# Sequence variants of a nanobody against a Paenibacillus DUF1292 protein

The starting design is a 118-residue nanobody with no reliably predicted position on its target, a DUF1292 domain-containing protein from Paenibacillus. All structures and binding changes described here are computed, not measured.

Target sequence: MKIDIGAAGLRHDPEEGYVGNVRFRVEGHPQEYEITLFSKKGKEWEYGLHFAAESGSEERIDEVEAFLEEDDVAFDALIQAALDAENKG

Starting design: EVQLVESGGGLVQPGGSLTLSCAASGFTFSISYMAWYRQAPGKKRELVAGINLLGNTNYMDSVKGRFTISRDNAKNSVYLQMNSLRAEDTAVYYCAAQVLGRRGQYYWGQGTLVTVSS

Folding the sequences together gives this model.
């Protein structure tokens, strides 16, 4: 599964921790996805995956979620995109 | 414990309007993706509308321009304004929350029935 990372952002709230958002496309999928990333101290990350703008196939988004659970390289790339966005902001 | 409580469903004529509400507790609402799903008898549950932590929204094609999802983080609530209702909008509507984790985990309310009678 090939991911094409688009818009990214990261916010740091001293009380809530780090909150990131990354929009991306998957090759062969018509819809754009968005991942919300959360980490209290920036070391361990939790996420939620959803559609960015247009609702799409639940089957396809479930495949993307399974892929992100299994592929640490892909997940780390999304985290890094969010972190890189903080440095530019 | 995650709890989602829907309200506002009812019987309405075609062309009418309803506002659905969902009160949430037991998780960090302000950073969660919130959504409305619906399920008509004999059909699959389908995503109607969603709203992320930044307030950005997504809609299914058939409801765009008629339905509006919104959130109020101070009240831990999400809303669905439904206008220009049609018979095909008849369904049980569910509030859903994606609580953050490695696996996208959805929690569901009990549902509120919307009937559009012609």
């Amino acid at each position: 599964m090939k991911i094409d990372i688009g818009a990214a952002g990261l916010r740091h709230d001293p009380e809530e921790g780090y909150v990131g958002n990354v929009r991306f496309r998957v090759e062969g999928h018509p819809q754009e996805y968005e991942i919300t990333l959360f980490s209290k101290k920036g070391k361990e990350w939790e996420y939620g995956l959803h559609f960015a703008a247009e609702s799409g196939s639940e089957e396809r988004i479930d495949e993307v979620e399974a892929f992100l659970e299994e592929d640490d390289v892909a997940f780390d790339a999304l985290i890094q995109a969010a972190l890189d966005a903080e440095n530019k902001g | 414990e995650v709890q989602l409580v829907e309200s506002g469903g009812g019987l309405v004529q075609p062309g009418g309007s309803l506002t659905l509400s969902c009160a949430a507790s037991g998780f960090t609402f302000s950073i969660s993706y919130m959504a409305w799903y619906r399920q008509a008898p004999g059909k699959k549950r389908e995503l109607v509308a969603g709203i992320n932590l930044l307030g950005n929204t997504n809609y299914m094609d058939s409801v765009k321009g008629r339905f509006t999802i919104s959130r109020d983080n101070a009240k831990n609530s999400v809303y669905l304004q439904m206008n220009s209702l049609r018979a095909e909008d008849t369904a049980v509507y569910y509030c859903a929350a994606q609580v953050l984790g490695r696996r996208g985990q959805y929690y569901w309310g009990q549902g509120t029935l919307v009937t559009v009678s012609s």

Residues are numbered sequentially along each chain, rather than by an antibody scheme. Each design is made from, and compared with, the best so far, called the parent sequence. Mutations are always in the binder, whose three recognition loops are CDR1, CDR2 and CDR3.

## 1. Arg102Gly

Arg102Gly removes a long, charged CDR3 side chain whose contacts are unknown. This design is predicted to bind about as strongly as the parent sequence, which is retained. Its placement remains uncertain, so contacts offer no explanation.

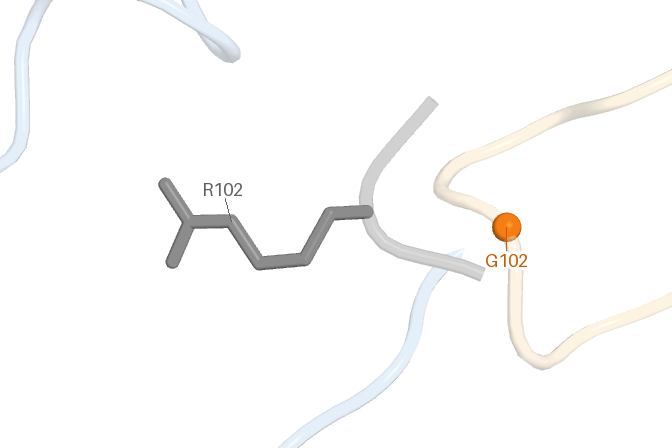
Arg102Gly, with the old binder laid onto the new pose, shows the old side chain in gray and the new in orange; target residues, otherwise blue, are too distant to draw. Each close-up shows one of several predicted models, with close polar atoms joined by dashes; the description keeps to bonds found in a majority of the models.

## 2. Gly101Lys

Gly101Lys adds a positive side chain at the neighboring CDR3 position, also without assignable contacts. The expected effect is weaker binding, and the mutation is dropped. No dependable pose emerges, though the loop may need glycine's flexibility.

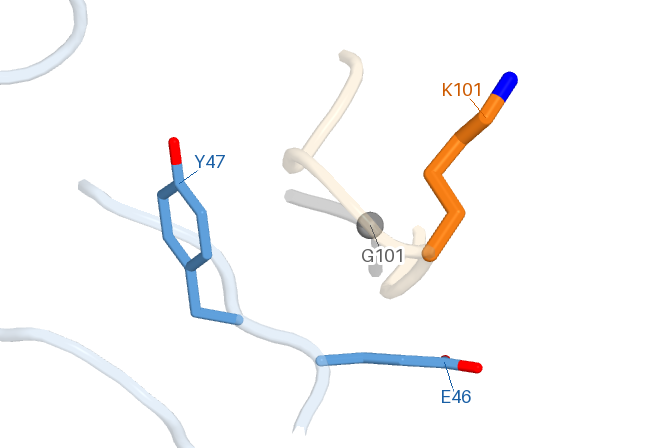
Gly101Lys beside target Glu46 and Tyr47.

## 3. Gly104Thr

Gly104Thr gives a small, branched, polar side chain to another CDR3 glycine with no known partners. According to the structural model, it increases binding, and this design becomes the parent sequence.

The binder now adopts a defined pose. Thr104 hydrogen-bonds to the backbone of target Leu49 and, through both side chain and backbone, to target Glu65. Bridging a strand and a helix in this way probably anchors CDR3.

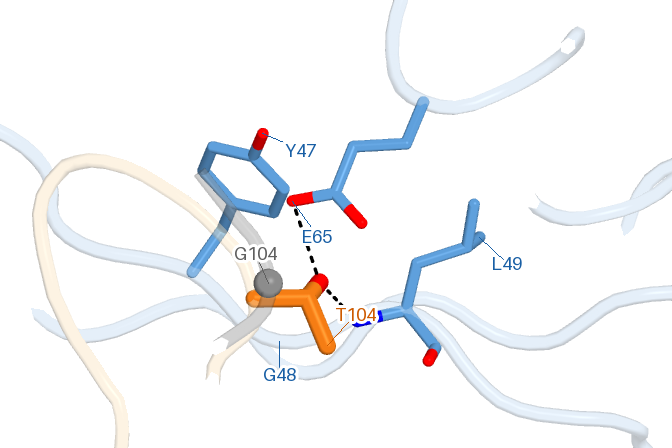
Gly104Thr with target Tyr47, Gly48, Leu49 and Glu65.

## 4. Tyr59Ala

Tyr59Ala removes a CDR2 ring that only grazes target Ala53 and Glu54. Predicted binding is about the same, and the parent sequence stands. Ala59 forms a backbone-to-backbone hydrogen bond with target Ala53, and the ring appears dispensable.

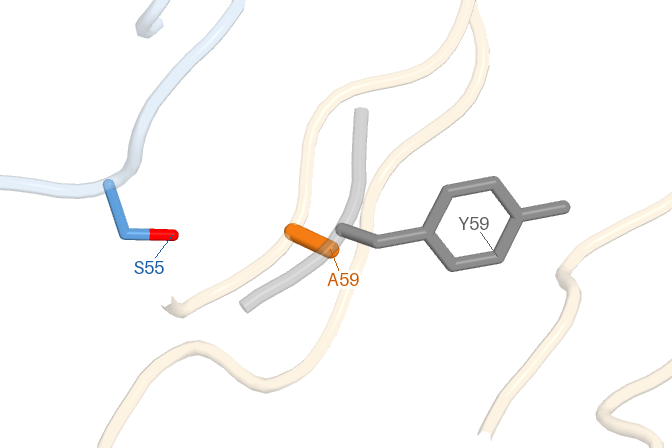
Tyr59Ala near target Ser55.

## 5. Gly101Phe

Gly101Phe places a ring on a residue whose backbone hydrogen-bonds to that of target Tyr47. Binding is expected to weaken, so glycine stays. The binder can no longer be placed reliably, suggesting that a side chain here obstructs the close approach of the two backbones.

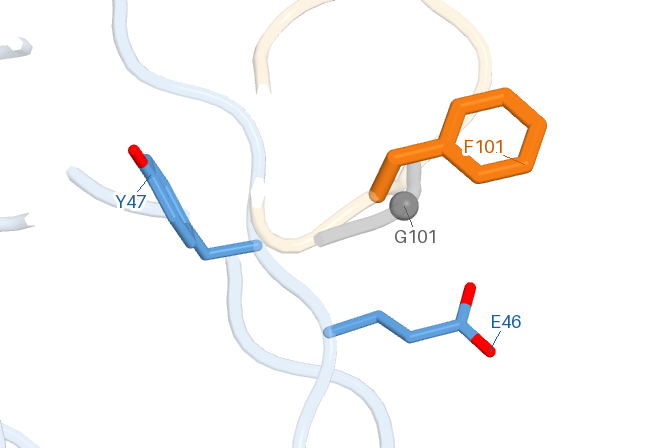
Gly101Phe beside target Glu46 and Tyr47.

## 6. Thr104Ser

Thr104Ser removes a methyl group from the residue bridging target Leu49 and Glu65. In the model, this decreases binding, and threonine is kept. The pose becomes uncertain although the hydroxyl remains. Threonine's branch may orient that hydroxyl or supply packing that serine cannot.

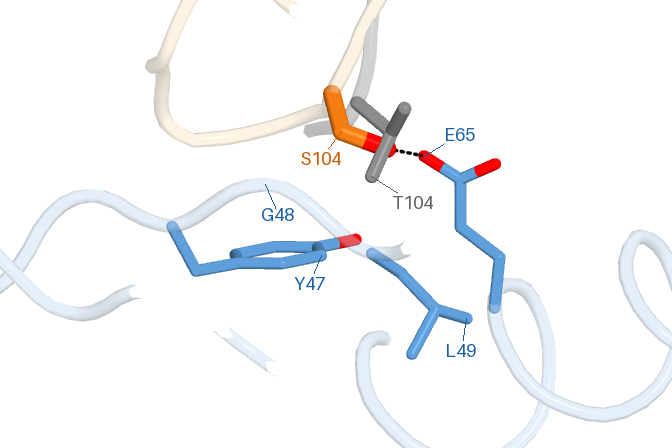
Thr104Ser with target Tyr47, Gly48, Leu49 and Glu65.

## 7. Gln98Val

Gln98Val replaces a CDR3 glutamine that rests against target Gly48 and hydrogen-bonds to the backbone of target Leu49. This design is predicted to bind more strongly and becomes the parent sequence.

Val98 keeps the packing without the hydrogen bond. Binder Leu53 and Leu100 now meet target Asn21 and Gly48, respectively, and binder Asn58 bonds to the backbone of target Ala53, while binder Lys64 loses its salt bridge to target Glu54. A compact nonpolar group plausibly sits better over the flat surface that a strand glycine presents.

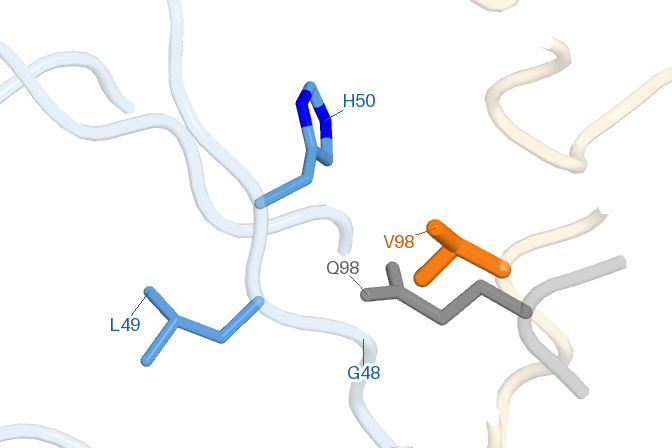
Gln98Val against target Gly48, Leu49 and His50.

## 8. Leu100Pro

Leu100Pro alters a CDR3 leucine lying across target Thr36, Phe38, Tyr47 and Gly48. Expected binding is neither clearly stronger nor weaker, so leucine remains.

Pro100 covers a similar patch, exchanging target Gly48 for Glu46. Hydrogen bonds appear elsewhere with target Arg11, Glu16 and Ser55, perhaps offset by losses that include the salt bridge from binder Arg103 to target Glu69.

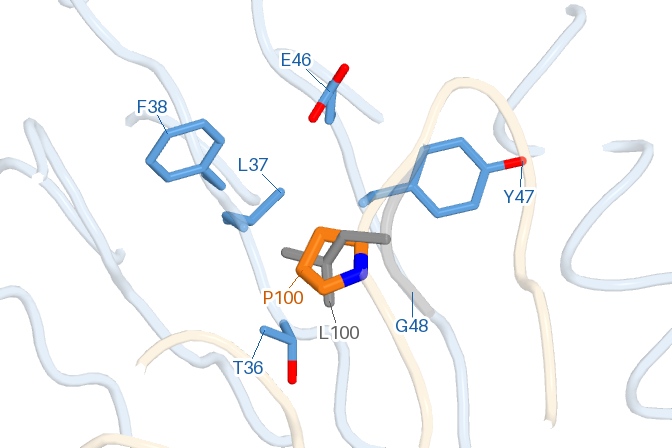
Leu100Pro among target Thr36, Phe38, Glu46, Tyr47 and Gly48.

## 9. Leu100Phe

Leu100Phe presents an aromatic ring to the same patch. The model predicts decreased binding, and the mutation is set aside. Phe100 retains only target Phe38 and Tyr47, and binder Ile31 loses contact with that phenylalanine. The ring may be too bulky for the neighboring loops to settle together.

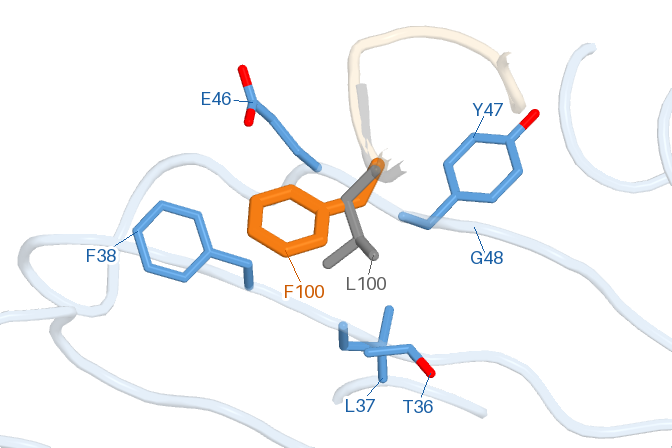
Leu100Phe among target Thr36, Phe38, Tyr47 and Gly48.

## 10. Gly101Leu and Tyr106Ala

Gly101Leu changes the backbone partner of target Tyr47, while Tyr106Ala trims a CDR3 ring that brushes target Leu49, His50 and Ile61. This design is predicted to bind far more weakly and is discarded. It has no dependable pose. The earlier glycine replacements cast suspicion on Leu101, but the two effects are not separated.

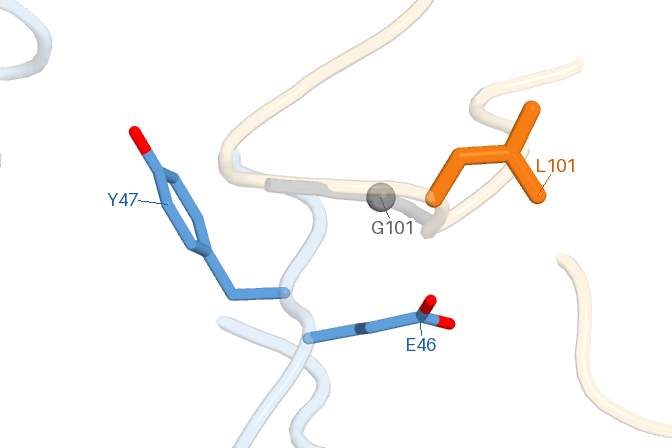
Gly101Leu, with the variant laid onto the earlier design's pose, beside target Glu46 and Tyr47.

## 11. Asn52Gln and Leu100Tyr

Asn52Gln lengthens a CDR2 residue hydrogen-bonded to target Glu34, and Leu100Tyr enlarges the leucine on the patch around target Phe38. The expected effect is much weaker binding, so neither is kept.

Gln52 preserves the hydrogen bond, whereas Tyr100 touches only target Phe38 and Tyr47, and packing on target Val19 and Asn21 is lost elsewhere. Aromatic bulk is again a plausible cause, although glutamine may contribute.

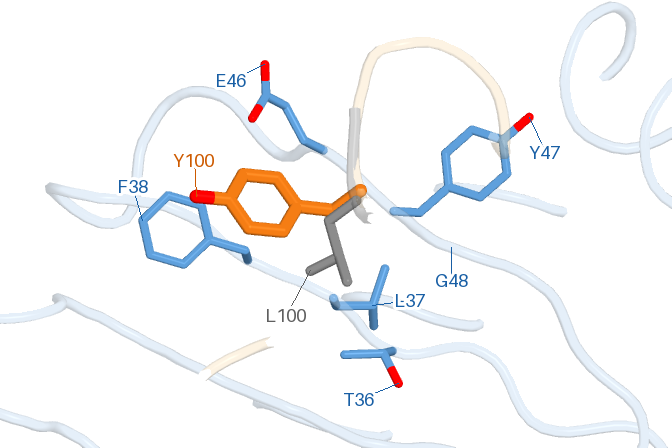
Leu100Tyr among target Thr36, Phe38, Tyr47 and Gly48.

## 12. Tyr106Phe

Tyr106Phe removes the hydroxyl from the ring that skims target Leu49, His50 and Ile61. Modelled binding is essentially unaffected, and the parent sequence stands. Phe106 makes no persistent contact, consistent with a peripheral position where the hydroxyl adds little.

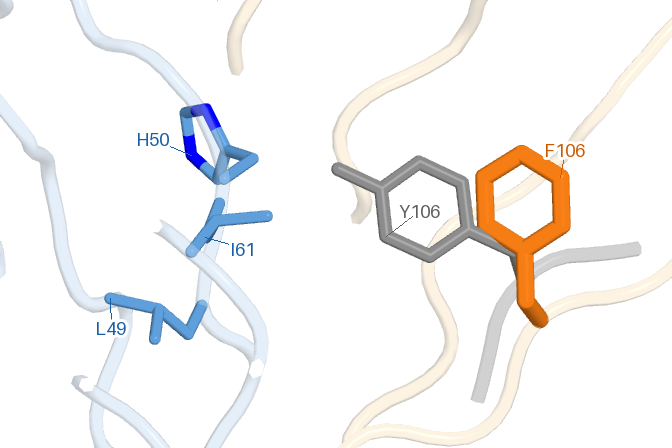
Tyr106Phe near target Leu49, His50 and Ile61.

## 13. Tyr33Thr and Thr104Val

Tyr33Thr removes a CDR1 ring resting on target His50. Thr104Val swaps hydroxyl for methyl in the residue that lies on target Gly48 and bonds to target Leu49 and Glu65. Predicted binding is far weaker, and both are rejected.

The pose is no longer defined. Valine cannot make side-chain hydrogen bonds, and threonine lacks tyrosine's broad surface, so either loss could be responsible.

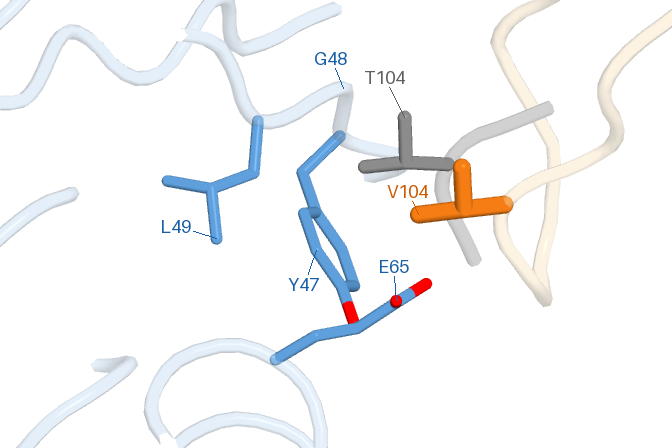
Thr104Val with target Tyr47, Gly48, Leu49 and Glu65.

## 14. Leu53Thr

Leu53Thr puts a smaller, polar residue where CDR2 leans on target Asn21. Binding is expected to strengthen, and this design becomes the parent sequence.

Thr53 hydrogen-bonds to target Asn21, packs against target Val19 and bonds through its backbone to target Arg11. Nearby, binder Ser30 gains hydrogen bonds to target Arg11 and Glu16. Threonine seems to suit this partly polar surface, outweighing contacts lost at binder Asn58 and Leu100.

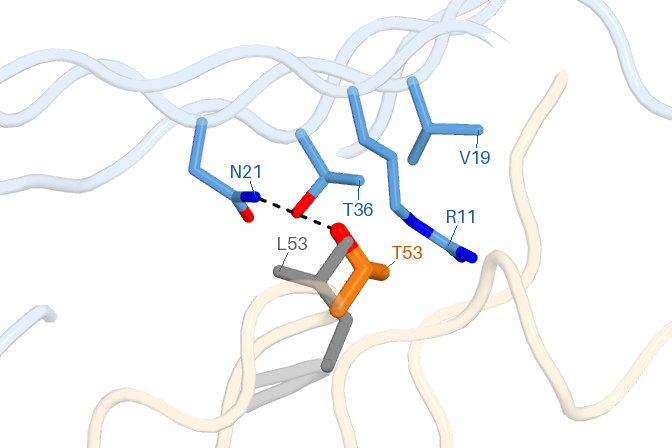
Leu53Thr with target Arg11, Val19, Asn21 and Thr36.

## 15. Asn52Gly and Leu100Trp

Asn52Gly deletes a side chain that touches target Asn21 and bonds to target Glu34, while Leu100Trp enlarges the residue on target Thr36, Phe38 and Tyr47. According to the model, the pair greatly decreases binding, and neither is carried forward.

Gly52 has no lasting contact, although binder Asn56 picks up target Glu34. Trp100 trades target Thr36 for Glu46, and binder Ser30, Ile31 and Leu54 lose contacts. Both the missing amide and the added bulk may matter.

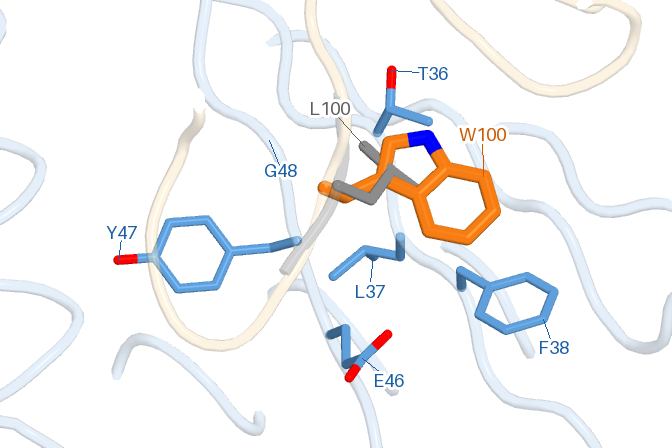
Leu100Trp among target Thr36, Phe38, Glu46 and Tyr47.

## 16. Asn58Leu and Leu100Lys

Asn58Leu replaces a CDR2 amide that lies against target Ala52 and Ala53 and bonds to the former's backbone. Leu100Lys brings charge to the patch around target Phe38. This design is predicted to bind far more weakly and is dropped. Its placement is uncertain, but a lost hydrogen bond or a partly buried charge could each be costly.

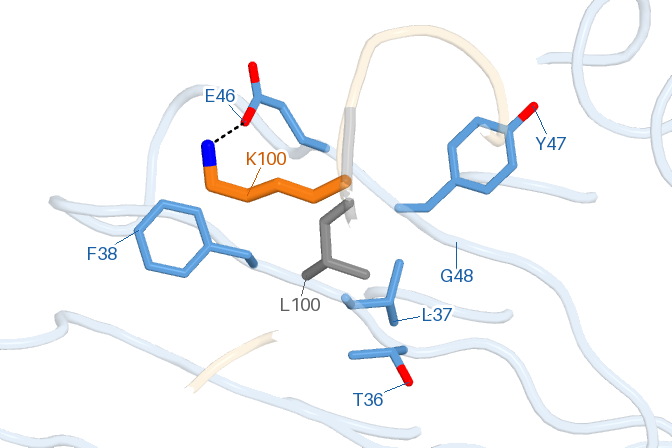
Leu100Lys among target Thr36, Phe38, Glu46 and Tyr47.

## 17. Leu100Pro and Arg102Gly

Leu100Pro changes the residue on target Thr36, Phe38 and Tyr47, and Arg102Gly removes a side chain only marginally touching target Tyr47 and Glu69. The expected effect is much stronger binding, and both enter the parent sequence.

Pro100 meets target Phe38, Glu46 and Tyr47, while Gly102 remains peripheral. These contacts do not explain so large a gain. Each mutation alone is roughly neutral in an earlier parent sequence, so rigid proline and flexible glycine may shape the loop together, or either may depend on mutations adopted since.

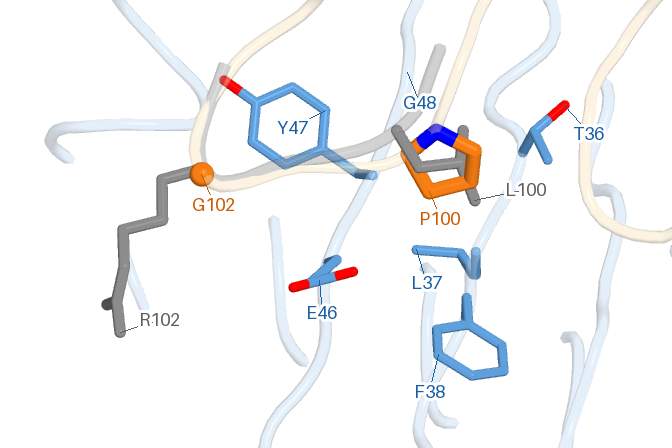
Leu100Pro and Arg102Gly with target Thr36, Phe38, Glu46 and Tyr47.

## 18. Arg103His

Arg103His shortens a CDR3 residue in glancing contact with target Tyr47, Glu65 and Glu69. Modelled binding is about unchanged, so arginine stays. His103 grazes the same residues, while binder Thr104 loses its packing on target Gly48. Arginine's charge appears to matter little here.

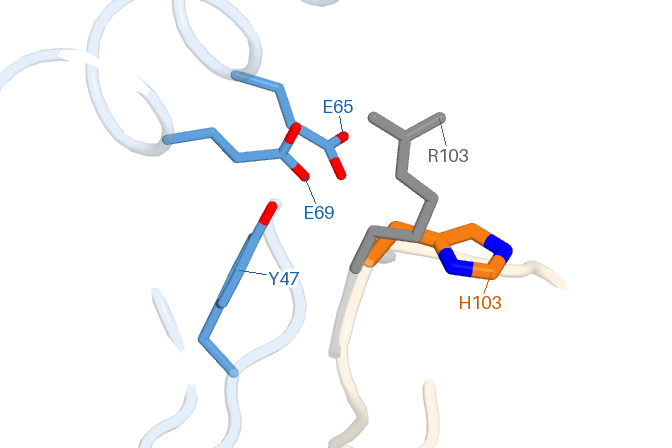
Arg103His near target Tyr47, Glu65 and Glu69.

## What the predictions favor

Design 17 is the best overall. It carries Leu53Thr, Gln98Val, Leu100Pro, Arg102Gly and Gly104Thr, has a confidently modelled interface, and is predicted to bind far more strongly than the starting design.

Final sequence: EVQLVESGGGLVQPGGSLTLSCAASGFTFSISYMAWYRQAPGKKRELVAGINTLGNTNYMDSVKGRFTISRDNAKNSVYLQMNSLRAEDTAVYYCAAVVPGGRTQYYWGQGTLVTVSS

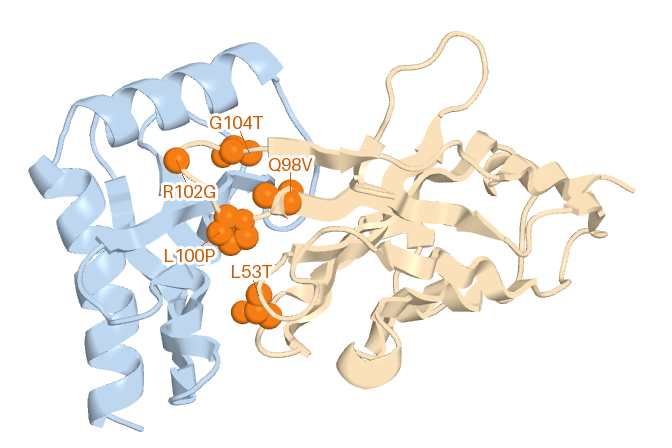
The final complex, with the target pale blue, the binder pale orange and side chains that differ from the start as orange spheres.

The predictions favor a compact CDR3 fitted against the target strand from Glu46 to His50. In the binder, this means valine at 98, glycine at 101 for backbone pairing, and threonine at 104 to bridge target Leu49 and Glu65. Position 100 suits a modest nonpolar residue, with proline faring best when accompanied by Gly102.

In CDR2, the favored interface uses short polar side chains: Thr53 for target Asn21, Asn52 for target Glu34 and Asn58 for the backbone of target Ala52, although neither asparagine is varied alone. Binder Ser30, Ile31, Tyr33 and Leu54 extend the contact surface, as do framework Leu47 and Asp61. Binder positions 59, 103 and 106 tolerate the single mutations tried.

The predictions argue against large side chains at 101, aromatic rings at 100 and serine at 104. Lysine at 100, valine at 104 and replacements at 33, 52 and 58 also warrant caution, though that evidence comes only from paired mutations.